# Substitutions in a minibinder against a Phenylobacterium PIN domain protein

The binder covered a largely nonpolar, helical surface of a PIN domain-containing protein from Phenylobacterium sp., bordered by polar loops and a cluster of acidic side chains. It was a 74-residue minibinder that met this surface with two helices. All structures and changes in binding described here came from computation, not experiment.

Target sequence: MTGHSVVRICLDLNVWCAAYLADRAGRQGTASQTLVEAARSGQAGREPLQLVVSWGMLERLKLVLVGQLQFDLSEASALVDAIAGYAHIGPSLTLGRVGVIPIHDIEDRHVLETAWAGRADVLVTANLQDFVQDDDEIVLEGRTYRLTRGGGTMILAHPFEAAGWLRDGTWRITGDATGA

Starting binder sequence: QSFKKVLRKMLRRLMKLMEALKKMGKDDEQYEKPKAEFRKMAKIFSVMDAEYEEYEEEERRRERRRERGRREKR

The two are predicted to dock like this:
Amino acid sequence: MTGHSVVRICLDLNVWCAAYLADRAGRQGTASQTLVEAARSGQAGREPLQLVVSWGMLERLKLVLVGQLQFDLSEASALVDAIAGYAHIGPSLTLGRVGVIPIHDIEDRHVLETAWAGRADVLVTANLQDFVQDDDEIVLEGRTYRLTRGGGTMILAHPFEAAGWLRDGTWRITGDATGA
Amino acid sequence: QSFKKVLRKMLRRLMKLMEALKKMGKDDEQYEKPKAEFRKMAKIFSVMDAEYEEYEEEERRRERRRERGRREKR
């Protein structure tokens, strides 16, 4: 039987941060919160969803929550432990410290490496230009790009685009309407 | 309210980092750390600010719908 399609999604650290800050502020229904809920539930509507994450990303997220966002260490630890549980196979081993990657921000480099190593179908970030290179394809300017590396491709999408796909039940990750 | 208060706090912190960076000069070796912190906070703020703007716009649309609905009852 076919018809199953598992979307592998990686969320930039600022998406997690925005979702948690919105939670603390009593807000519901933001794009970031929608994406985090999908990662937590393992579902995008009726479609299965798998979170791509690494231990290096979780460590960096914890540091941001405590150092910049004033979360208690125990609270931040509990949040990242929960995220580790959302990942079906568990977080990948540390792939950080890759040295000379041409991306300036070391946090962005680690996020991108995690997404590639985990074979994410989509990496979600509001900071699209930090990840796009000259030979990458523009799918929708300012919203969605197709990144190519070696023999694989990955969609880079703005949180509003990805959250919209979750709400519509139709993912736009291959350039065709596979969920139609 | 509470979401807007979070945004204001983040913006205030971003402005403080910006002022510190201006005082240090761009060639200072100590410039890179607060620059990285500014960029990190700015990325988070960017997401939340866009999300707040969307919420405000939707609330205005809801208020207009409710007022027209009561008006049409007459």

Each step was made on, and compared with, the best design up to that point, called the current lead.

## The nonpolar surface from target A18 to A25

Step 1 made V47A in the binder's second helix, where the valine had packed against target A18. Computed binding went down sharply, and the substitution was dropped. The model could no longer place the binder reliably, suggesting that the valine's branched side chain helped seat the helix against the small target alanine.

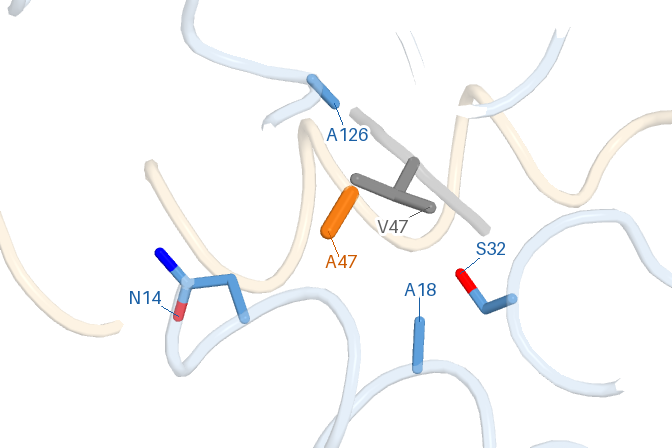
V47A near target N14, A18, S32 and A126, with the old side chain in gray, the new one in orange and target residues in blue. Each close-up shows one of several predicted models, with close polar atoms joined by dashes; only those that persist from model to model count as bonds in the text.

In step 2, F3H replaced a first-helix phenylalanine that lay against target A22, A25 and R27. Computed binding was essentially unchanged, so the starting design remained the current lead. The histidine exchanged that packing for a hydrogen bond to target R27, while binder V6 and E37 reached target A25 and Q68, respectively. These gains may have offset the loss.

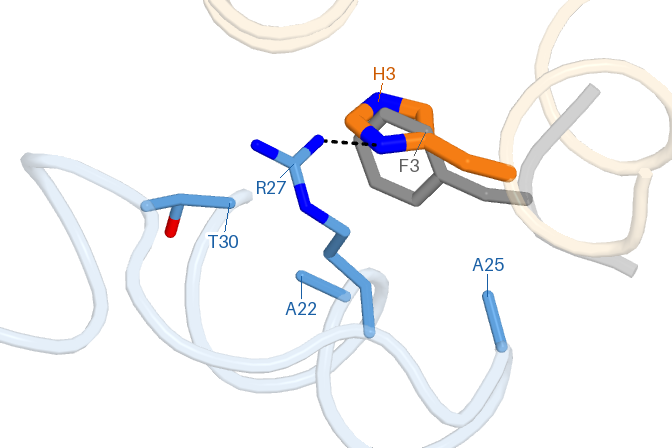
F3H beside target A22, A25, R27 and T30.

Step 3 substituted the same phenylalanine by F3L. This design was less likely to bind, by the model, and was set aside. Leucine retained only the contact with target R27, perhaps because a branched side chain covered this patch less well than a flat ring.

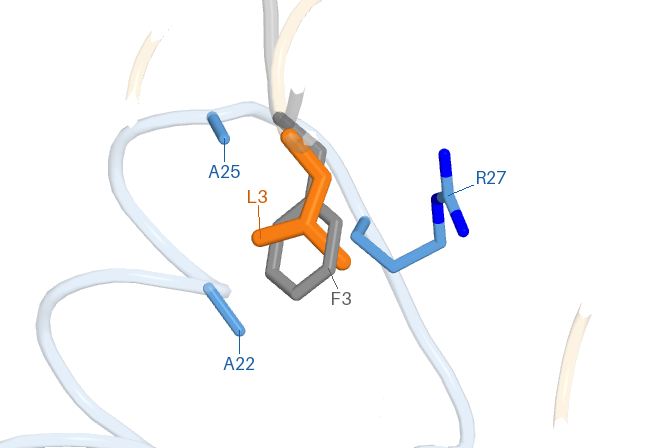
F3L beside target A22, A25 and R27.

## The acidic patch and the interface margins

Step 4 introduced S46R in the second helix, at a serine with no consistent target contact. Computed binding went up, and the variant became the current lead. The arginine hydrogen-bonded to target N127, probably because it was long enough to reach a loop that serine could not. Its positive charge may also have suited the nearby target D130.

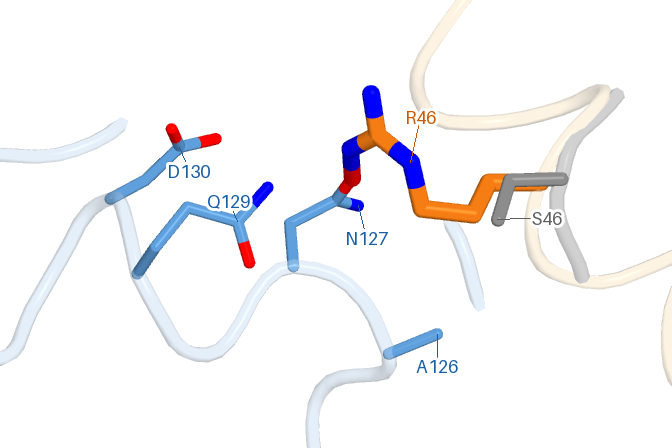
S46R near target A126, N127, Q129 and D130.

Step 5 combined K43Y and Y55W. Binder K43 had formed salt bridges with target D105, D108 and D130 and rested against N127, while binder Y55 lay on target R27. By the model, the pair made binding far less likely, and neither was kept. The tryptophan still lay on R27. The new tyrosine packed against target N14 and N127 and hydrogen-bonded to D130, but could form no salt bridges. Binder R39 took up those with D108 and D130, and binder K40 came close to the like-charged target R60. Lost charge at position 43 was a plausible cause, although the substitutions were not separated.

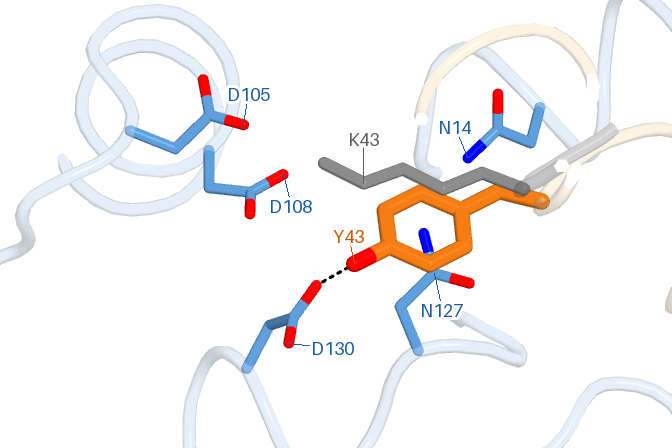
K43Y among target N14, D105, D108, N127 and D130.

Step 6 applied F3L to the current lead, in which the phenylalanine still covered target A22, A25 and R27. Computed binding went down, and phenylalanine stayed. This time leucine kept the alanines but lost R27, again suggesting that it could not span the patch.

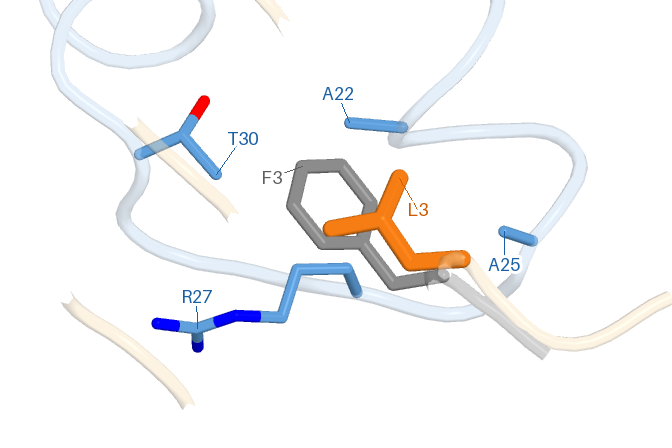
F3L near target A22, A25, R27 and T30.

Step 7 paired K40M with A50E, both in the second helix. The lysine had packed against target E107 and formed a salt bridge with it, and the alanine had touched target F160. The resulting design was more likely to bind, by the model, and became the current lead. Methionine gave up the salt bridge but packed against target V64, Q68 and E107. Glutamate kept the F160 contact and added a hydrogen bond to target H158. Broader packing, the new polar contact or both could have accounted for the gain.

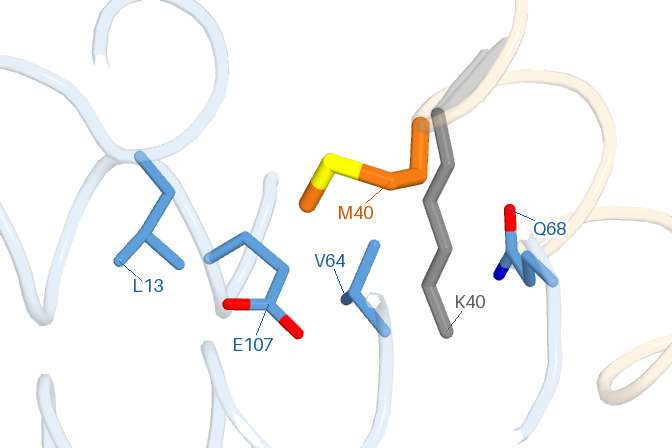
K40M among target L13, V64, Q68 and E107.

## The center of the interface and the target Q68 edge

Step 8 revisited V47A, with the valine now packed against target N14 and A18. Computed binding went down, and the current lead was retained. Alanine only grazed target N14, A18 and A126, probably leaving the site underfilled. New hydrogen bonds, from the binder K43 backbone to target N127 and from binder E51 to the target A31 backbone, did not compensate.

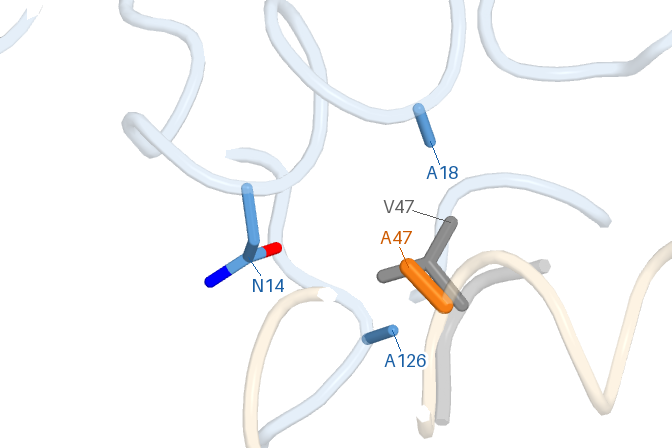
V47A facing target N14, A18 and A126.

Step 9 made K9D in the first helix and E37Q in the second. The lysine had only brushed target Q70, and the glutamate had rested against target Q68. The design was about as likely to bind, by the model, and was not adopted. Aspartate made no lasting contact, whereas glutamine kept the Q68 packing and added a backbone hydrogen bond to it. Binder R39 and R46 also gained polar contacts with target D108 and N127, respectively. The contacts did not explain why these additions brought no benefit.

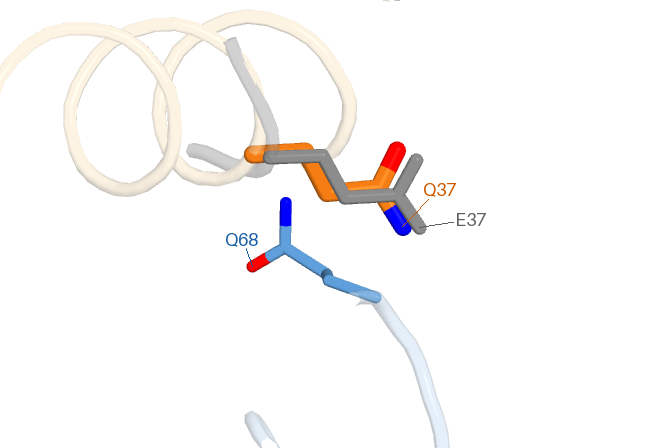
E37Q beside target Q68.

In step 10, V47A was combined with E50Q. The valine had sat against target N14 and A18, and the glutamate had hydrogen-bonded to target H158 and packed on F160. Computed binding went down, so both were discarded. Glutamine preserved the glutamate's contacts, while alanine again made only glancing ones, and new backbone-mediated hydrogen bonds nearby did not offset the loss. Because V47A alone had behaved similarly, it was the likelier cause.

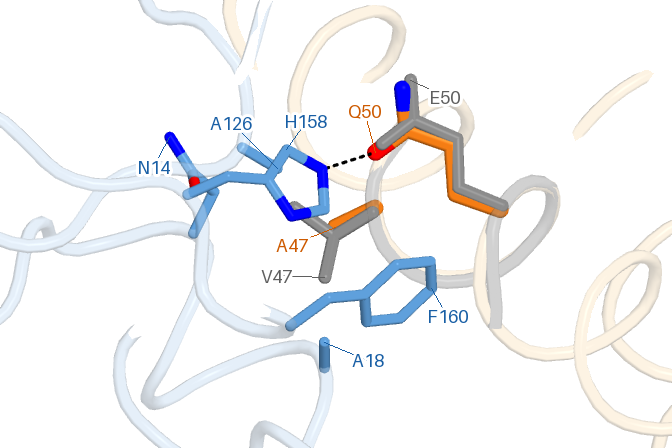
E50Q and V47A near target N14, A18, A126, H158 and F160.

## The binder's first helix

Step 11 made F3A, replacing the ring that lay across target A22, A25 and R27. By the model, binding became less likely, and the substitution was rejected. Alanine touched only R27. Together with the leucine and histidine variants, this suggested a preference for an aromatic ring here.

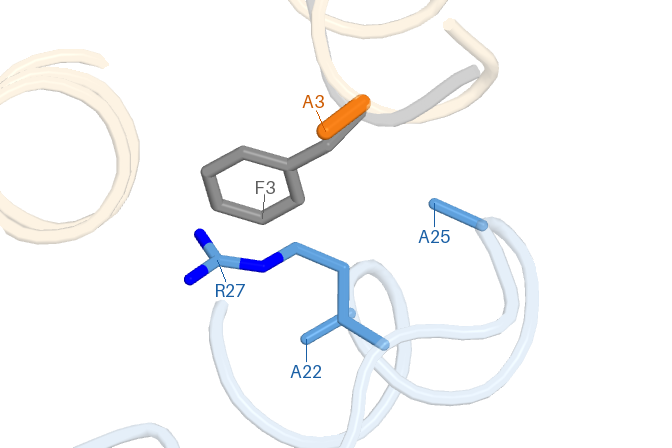
F3A beside target A22, A25 and R27.

Step 12 introduced V6I at a valine that just reached target A25. Computed binding held level, as did the current lead. Isoleucine packed more fully against A25, but this peripheral contact apparently added little.

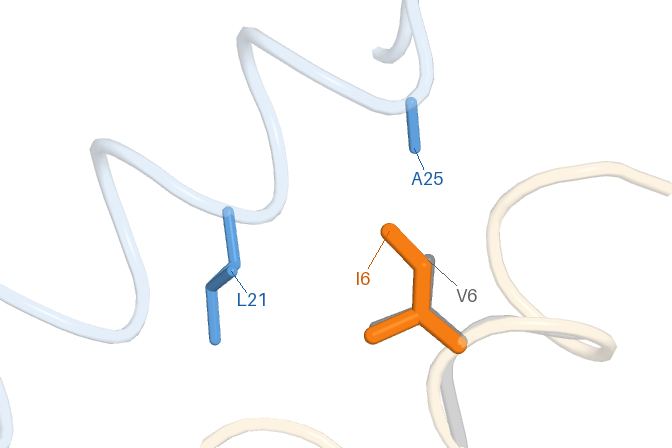
V6I near target L21 and A25.

Step 13 tested K9D alone, at the lysine that skimmed target Q70. There was no appreciable change in computed binding, and lysine was kept. Aspartate had no stable target partner. Elsewhere, binder E37 and M40 gained contacts with target Q68 and L13, respectively, and binder F3 lost target A25. Tolerance of a charge reversal suggested that position 9 lay largely outside the interface.

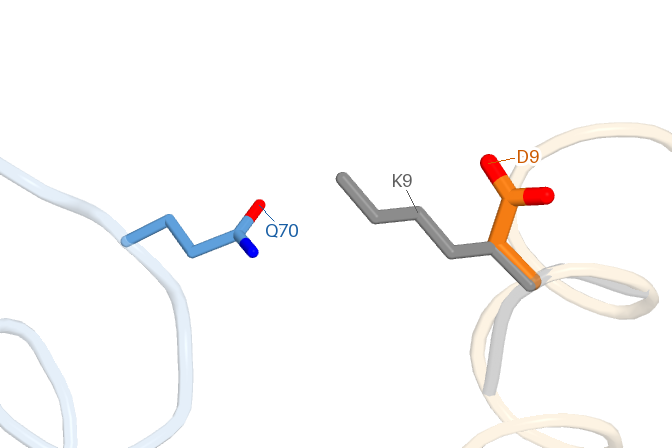
K9D near target Q70.

## The acidic patch and the flanking loops

Step 14 joined F3L with K43L. The phenylalanine had covered target A22, A25 and R27, and the lysine had packed against target N14 and N127 while forming salt bridges with D105 and D108. Computed binding went down steeply, and neither was carried forward. Binder L3 made only faint contact with target A25 and R27. Binder L43 kept the packing but lost the salt bridges, and R39 again paired with target D108 and D130. The drop exceeded those seen for F3L alone on earlier leads, suggesting an added cost from removing the charge at position 43.

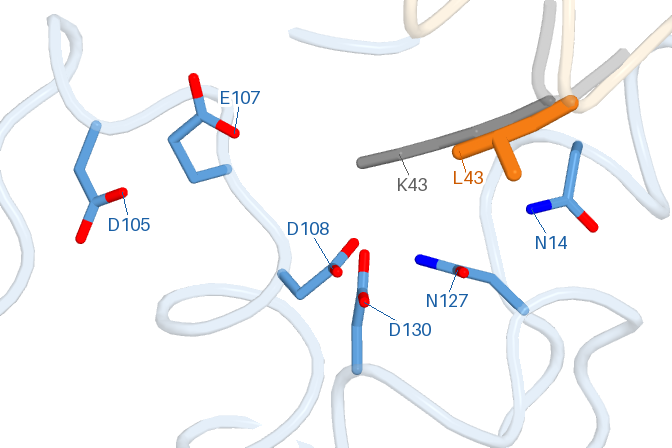
K43L among target N14, D105, E107, D108, N127 and D130.

Step 15 made M41F and E51L in the second helix. The methionine had packed against target Q68 and L69. The glutamate had lain against target T30 and F160 and hydrogen-bonded to the backbone and side chain of S32. This variant was much less likely to bind, by the model, and was abandoned. No dependable binding arrangement emerged. Leucine could not have made the S32 hydrogen bonds, and the rigid phenylalanine may have crowded its site, but their effects could not be distinguished.

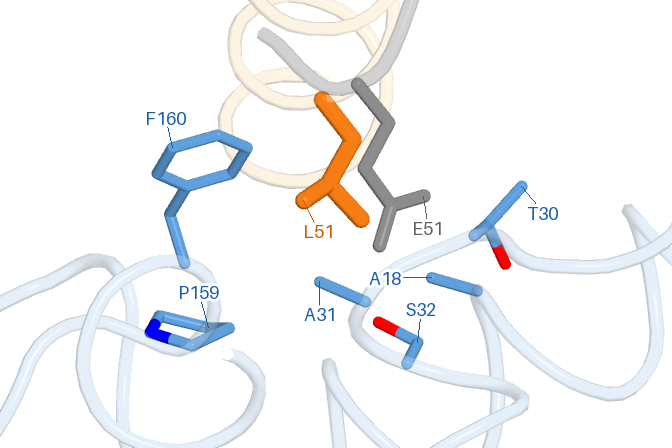
E51L near target A18, T30, A31, S32, P159 and F160.

## The complete interface

The best design was that of step 7, carrying S46R, K40M and A50E. It was far more likely to bind than the starting design, by the model, and its interface was predicted with confidence. The hydrogen bond from binder R46 to target N127 did not persist in this structure, so that explanation remained tentative.

Final binder sequence: QSFKKVLRKMLRRLMKLMEALKKMGKDDEQYEKPKAEFRMMAKIFRVMDEEYEEYEEEERRRERRRERGRREKR

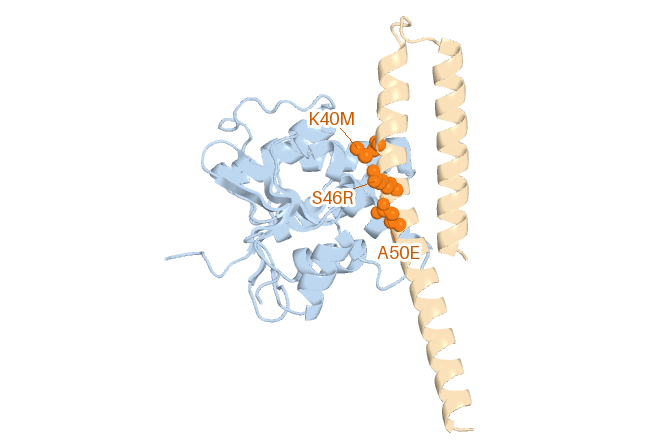
The final complex, with the target in pale blue, the binder in pale orange and side chains that differ from the start as orange spheres.

The predictions favored a well-filled nonpolar center, with valine at binder position 47 against target N14 and A18. Binder M10, M41, I44 and M48 packed around it, although none was varied alone. Position 3 favored an aromatic ring beside target R27, with histidine performing about as well as phenylalanine.

Around this center, the predictions favored lysine at binder position 43 facing target D105 and D108, arginine at 46, and the combination of methionine at 40 against target V64 and Q68 with glutamate at 50 beside target H158. Glutamate at 51, hydrogen-bonded to target S32, appeared worth preserving. The substitutions tried at binder positions 6, 9 and 37 made little difference. The changes to avoid were alanine at 47, leucine or alanine at 3 and, on the evidence of paired substitutions only, an uncharged residue at 43 or M41F together with E51L.